Fitting a minibinder to dephospho-CoA kinase

The surface this binder covered was mostly helical, with a few loops, and mixed hydrophobic side chains with charged ones. It belonged to dephospho-CoA kinase from an unclassified Candidatus Peregrinibacteria organism, and the minibinder, 68 residues long, laid two helices against it. Every structure and verdict here reflects a computed picture of the interface, not a laboratory measurement.

Target sequence: MKHLIVGVSGKIGSGKTTFCNMCEKFGAMHINSDKIVHKMYESHGKGAKLVKDIFGSEYLDENGTVLRARLRKHFIESNEEFKRFLDKFYPILVKEIVGRIKTSGSRVIFLEFIDFDIKIFKKLIDVLVHIECDEKLIFKRYGKKFPVDYLKQVLAIQKFSKSPNIVIKNNFTKADLRSRARDFIMSI

Starting binder: MSEDEKEQFEEFSPIFKEYERVEKEYDKLKKKIRSKKDKTKEGKALLKRLKSLLKILEDMLALLILMS

Folding the sequences together gives this model.
């Protein structure tokens, strides 16, 4: 089956997941890379196996689930170990995503990921949509969920593709975003 | 804010601090090169290395958030 693969990116708190969920209610499939990664780190997941192979069992709990906080601390302490892991992990994640695309019955698939400048992820998509939201609104909407200093620092560091095919603004109501999602789905 | 989110913020502090430090050095050197106060190959090589370090820190933050 031929699928139209729409990549969706956006800053923390921009509403990219909400946009994708709205498109799913209009008949598209939503592939959320965050959820795939979390599942890969669960017991017997391909991520857990990779962590054990590279770093050993001390990074797994008694059930074989990745000790994510311990692994994060290791990467923060060693950029080389981070890059070595990432070079092996991302191809596995891509294979998982491709498998889900191949088994999908949906004509349109929204692939949510943070960095489509990475070649192996860029190759998966036909169109890149970037969800844009004014930083003031991100702080207003998400400042209670996250420390303000955390949001400020993450927003200052996050980088995205310089050349999205389409930019959708999420600066208004949830109903406005739903209308924009509907219009986008109808245009493709 | 949950206690897990507070602990995550503290955990990422070294990345935030290192990024700020490298960014300041990158911007300072870039300005010197643009104003032709530093025309050396060593200065241009250092600029490339600082840019690479910024990319590594950006990629690390992205994965660590994904792992959260």
């Amino acid at each position: 089956m031929k699928h139209l693969i729409v990549g969706v990116s956006g800053k923390i708190g921009s509403g990219k997941t909400t946009f994708c969920n709205m498109c799913e209610k209009f008949g598209a499939m939503h592939i959320n890379s965050d959820k795939i990664v979390h599942k890969m780190y669960e017991s017997h997941g391909k991520g857990a196996k990779l962590v054990k192979d590279i770093f050993g069992s001390e990074y797994l709990d008694e059930n074989g689930t990745v000790l994510r906080a311990r692994l994060r601390k290791h990467f923060i302490e060693s950029n080389e170990e981070f890059k070595r892991f990432l070079d092996k992990f991302y191809p596995i994640l891509v294979k998982e995503i491709v498998g889900r695309i191949k088994t999908s019955g949906s004509r349109v698939i929204f692939l949510e990921f943070i960095d489509f400048d990475i070649k192996i992820f860029k190759k998966l998509i036909d169109v890149l949509v970037h969800i844009e939201c004014d930083e003031k609104l991100i702080f207003k909407r998400y400042g209670k969920k996250f420390p303000v200093d955390y949001l400020k620092q993450v927003l200052a560091i996050q980088k995205f593709s310089k050349s999205p095919n389409i930019v959708i603004k999420n600066n208004f109501t949830k109903a406005d975003l739903r209308s924009r999602a509907r219009d986008f789905i109808m245009s493709i | 804010m949950s206690e897990d989110e507070k602990e995550q913020f503290e955990e990422f502090s070294p990345i935030f601090k290192e990024y700020e430090r490298v960014e300041k050095e990158y911007d300072k050197l870039k300005k010197k090169i643009r104003s032709k106060k530093d025309k050396t190959k060593e200065g241009k090589a250092l600029l490339k290395r600082l840019k690479s370090l910024l990319k590594i820190l950006e990629d690390m933050l992205a994965l660590l958030i994904l792992m959260s």

Each step was compared with the parent sequence, meaning the best design up to that point.

With E11D, I56L, D59A and L66A installed in step 1, the binder was predicted to be far superior. Binder L56 reached target F82 and K83 as well as N79, while A59 removed a negative charge near target D115. A66 still sat against target D34 and V37, and D11 lost the salt bridge to target R72. Better packing and less repulsion probably helped, although no replacement was tested alone. This became the parent sequence.

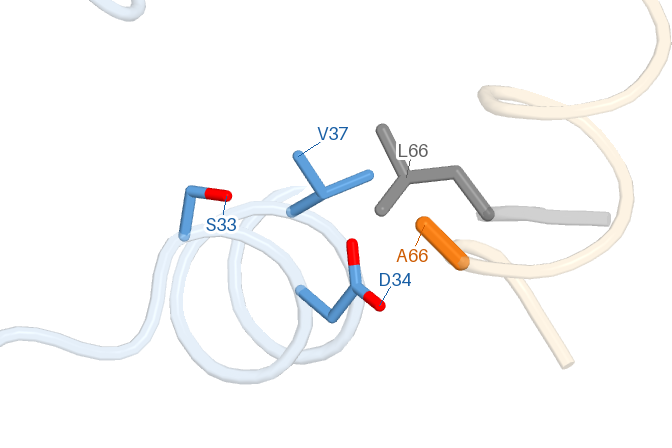
L66A beside target S33, D34 and V37, with the old side chain gray, the new one orange and target residues blue. Only one of the repeated predictions is pictured each time, with dashes for its possible hydrogen bonds; the text counts only contacts that most of the models share.

In step 2, E10Q, F12N, K55N and L61I sharply decreased predicted affinity, and no reliable bound arrangement emerged. In the parent sequence, E10 had paired with target R68 and R72, and K55 with target D115, while F12 had rested on target R72 and Y150, and L61 on target V154 and I157. Removing charges and an aromatic ring together may have been too much.

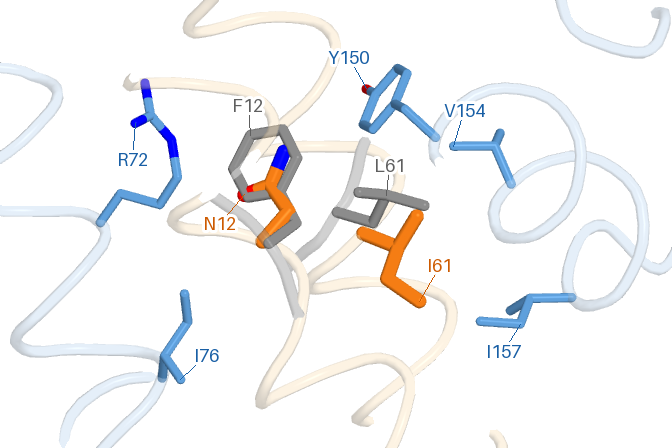
F12N and L61I with target R72, I76, Y150, V154 and I157.

The outcome of E18A and M67K in step 3 was a large predicted loss of binding, again without a trustworthy placement. Binder E18 had lacked a stable partner, but M67 had lain against target Y41 and hydrogen bonded through the backbone to H38. A charge at that packed methionine position was the likelier culprit.

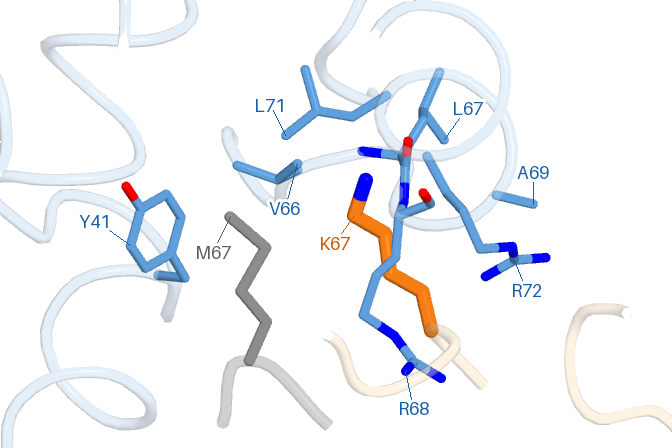
M67K laid onto the parent's pose, near target Y41, R68, L71 and R72.

With F16Y, Y19F and M60L in step 4, the design was a better binder by prediction. Binder Y16 kept target Q153 and I157 and traded V154 for A156, while F19 stayed on target I157. L60 held target F75 and F82 but let go of I76. Elsewhere, binder S13 gained a hydrogen bond to target Q153. These modest shifts singled out no cause, and all three replacements were carried forward.

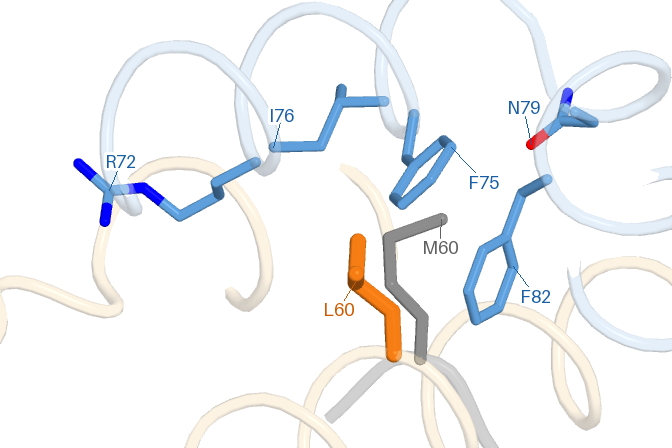
M60L among target F75, I76, N79 and F82.

In step 5, S13H, K55L and E58K decreased the computed affinity. Binder H13 still hydrogen bonded to target Q153, and K58 formed salt bridges with target D115 and D117. However, L55 gave up the lysine's bridge to D117 and found no lasting contact, and binder E10 lost its bridge to target R68. The new pairings evidently did not compensate for the rest.

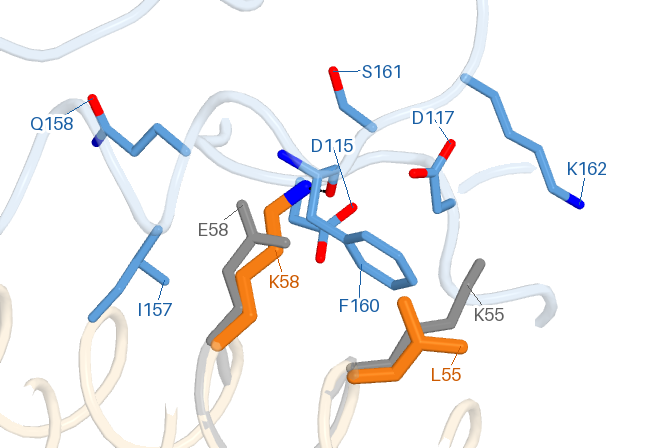
E58K and K55L near target D115, D117, I157 and Q158.

Step 6, with L56V, E58L and S68Y, brought a large loss of modelled binding. Binder V56 touched target F82 and K83 as leucine had, and L58 kept target I157 but lost Q158. Y68 exchanged a backbone hydrogen bond to target H38 for hydrogen bonding and packing with R72. Several contacts from the binder's first helix disappeared too, suggesting a disturbance beyond the replaced positions.

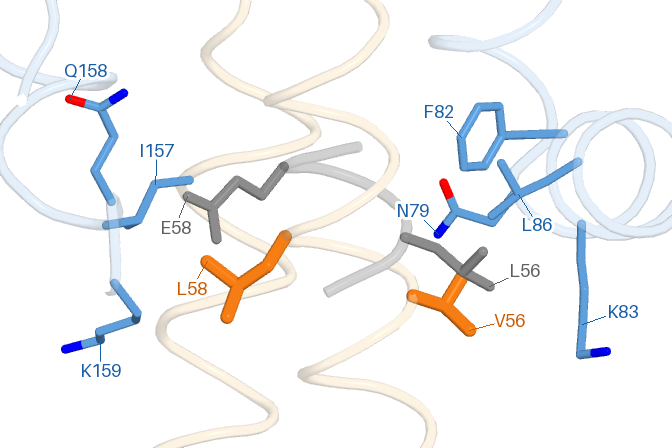
E58L and L56V with target F82, K83, I157 and Q158.

With E10L, E18M, L54N and L56Q installed in step 7, the binder was expected to be far inferior, and it could not be placed with confidence. L10 could not reproduce the glutamate's salt bridges to target R68 and R72, and Q56 put a polar group where leucine had met target F82 and K83. Either might have hurt. Binder E18 had leaned on target I76, while L54 had made no consistent contact.

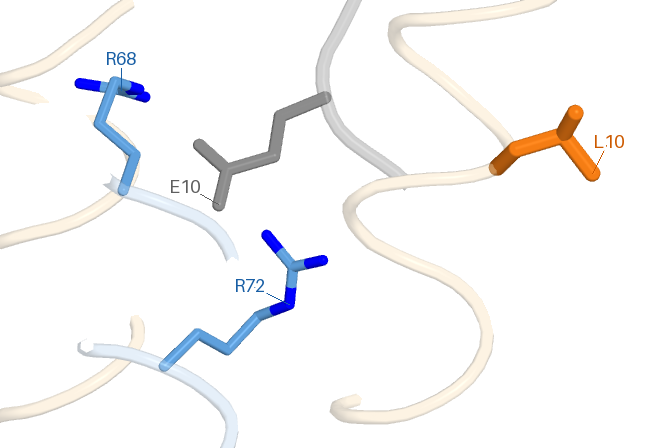
E10L laid onto the parent's pose, beside target R68 and R72.

In step 8, Q8F and F12I increased predicted affinity. Binder Q8 had lacked a regular partner, whereas F8 settled against target R72 and Y150. The smaller I12 kept target Y150 and lost V154, so the pair plausibly moved an aromatic ring one helical turn to a better seat. Binder E7 and D11 also gained salt bridges to target K73 and R72, respectively. Both replacements joined the parent sequence.

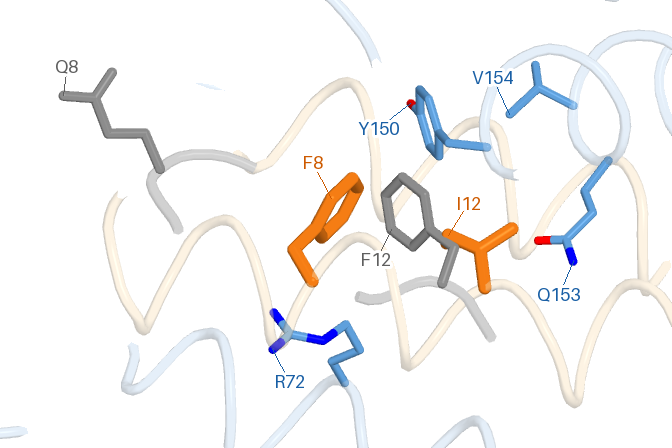
F12I and Q8F with target R72, Y150, Q153 and V154.

The outcome of I15V and L63E in step 9 was a steep fall in computed binding. Binder V15 still touched target I76. L63 had nestled among target Y41, F82 and F89, while E63 hydrogen bonded to Y41, kept F82 and lost F89. A hydrogen bond probably could not repay the cost of taking a carboxylate out of water and into an aromatic pocket.

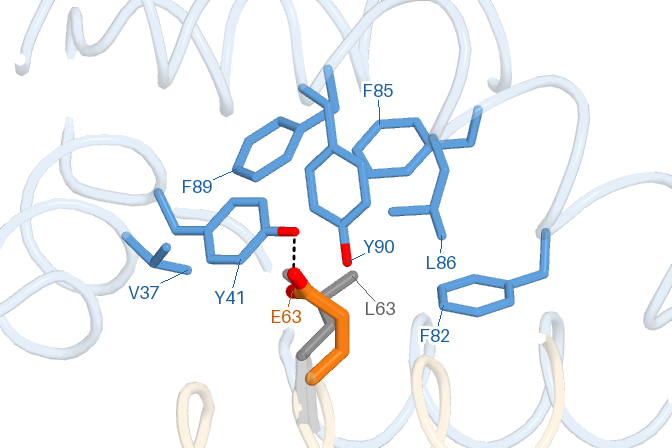
L63E among target Y41, F82, F85, L86 and F89.

With L53E and L56P in step 10, the prediction was for a much poorer binder. Binder L53 had only grazed target N79, and E53 held no contact. P56 scarcely reached target N79, F82 and K83, which leucine had covered. Proline also lacks the backbone NH that a helix needs, so it may have distorted the second helix.

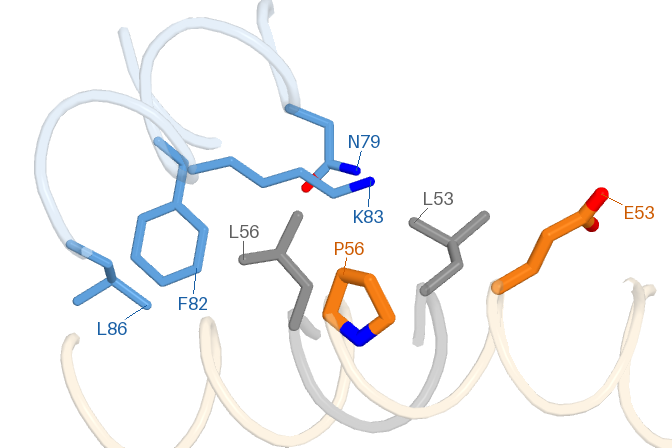
L56P and L53E near target N79, F82, K83 and L86.

In step 11, E58L and L61M greatly lowered modelled affinity. Binder L58 removed a negative charge near target D115, but also a hydrogen bond to the backbone of target K159. M61 kept target V154 and I157 and added Q158. The lost hydrogen bond may have mattered, as may binder F8 leaving target R72, but the local contacts did not explain so large a drop.

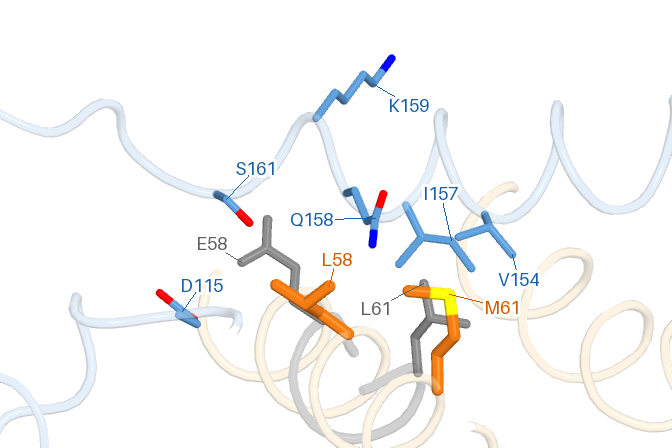
E58L and L61M with target D115, V154, I157, Q158 and K159.

Step 12, with L56Y and A66E, produced a large predicted loss of binding. Binder Y56 merely brushed target F82, abandoning the leucine's contacts with N79 and K83. E66 gained a hydrogen bond to target S33 but brought its charge close to D34, where alanine had simply packed. Poor fit and repulsion were both plausible causes.

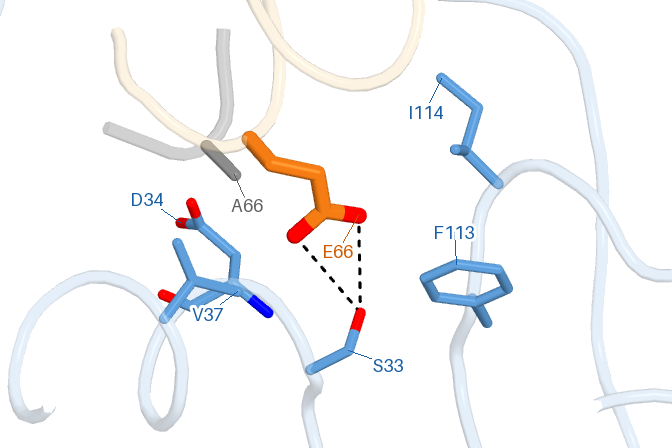
A66E beside target S33, D34 and V37.

With Y16W, E23K, E58R and A66D installed in step 13, the binder was computed to be far weaker. W16 lost target A156, and K23 lost the glutamate's salt bridge to target K159. R58 put positive charge near that same lysine, while D66 put negative charge beside target D34. Mismatched charges at several sites offered the simplest reading.

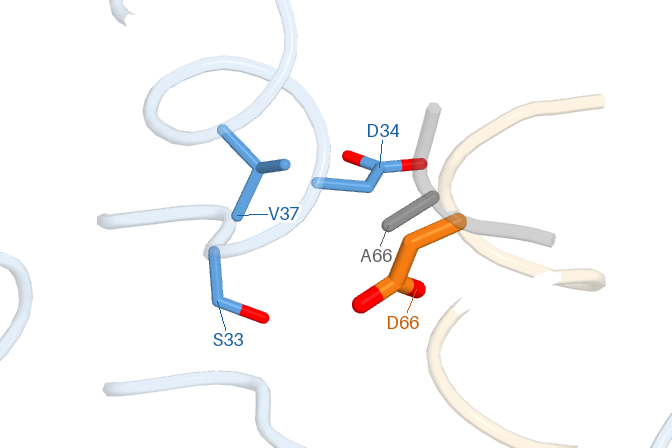
A66D beside target S33, D34 and V37.

In step 14, F19R, K55Y, L61V and I65Y strongly decreased expected affinity. Binder R19 touched more of the target than phenylalanine had, hydrogen bonding to the A156 backbone, but its charge lay near target K159. Y55 traded the salt bridge to target D117 for contact with F160, V61 lost target V154, and Y65 only skimmed target D34. Repulsion and thinner packing at position 61 may have outweighed the additions.

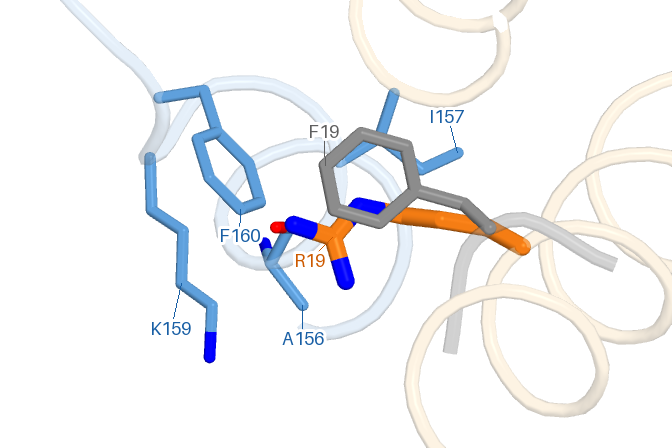
F19R with target A156, I157, K159 and F160.

The outcome of S13H, E18Q, E58K and S68Q in step 15 was a predicted gain in binding, and all four were kept. Binder K58 replaced repulsion from target D115 with salt bridges to D115 and D117, retaining the hydrogen bond to the K159 backbone. H13 added a backbone hydrogen bond to target Q153, Q18 found one with the target's N79, and Q68 lost its hold on target H38. S13H and E58K had also appeared in step 5, so the different result presumably came from their companion replacements or the changed parent sequence.

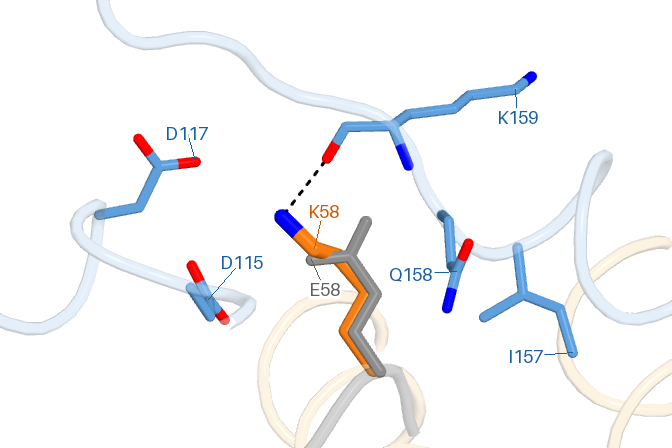
E58K with target D115, D117, I157, Q158 and K159.

That design was the best overall, predicted to bind far better than the start, and it combined the replacements from steps 1, 4, 8 and 15.

Final binder: MSEDEKEFFEDIHPIYKQFERVEKEYDKLKKKIRSKKDKTKEGKALLKRLKSLLKLLKALLALLIAMQ

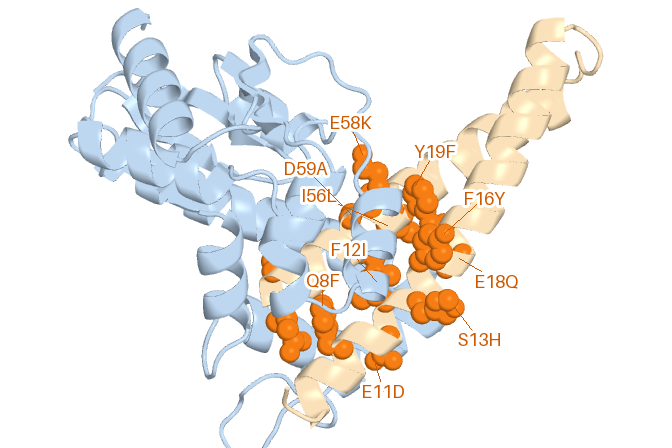
The whole final complex, with the target pale blue, the binder pale orange and side chains that differ from the start as orange spheres.

The predictions favored a hydrophobic face on the binder's second helix: L56, A59, L60 and L63 around target F82, L61 on target V154 and I157, a small neutral A66 beside target D34, and M67 against target Y41 and L71. On the first helix they favored F8, F9 and I12 around target Y150, with aromatic Y16 and F19 along the target stretch from Q153 to I157. Around these, they preferred complementary charges, with binder E7 and D11 facing target R72 and K73, E23 facing target K159, and K58 facing target D115 and D117.

They disfavored designs with charge at binder positions 63 or 67, acids at 66, positive residues at 19 or 23, leucine or arginine at 58, or any tested departure from K55, L56 or L61. Since replacements always came in groups, these were patterns across designs rather than verdicts on single side chains.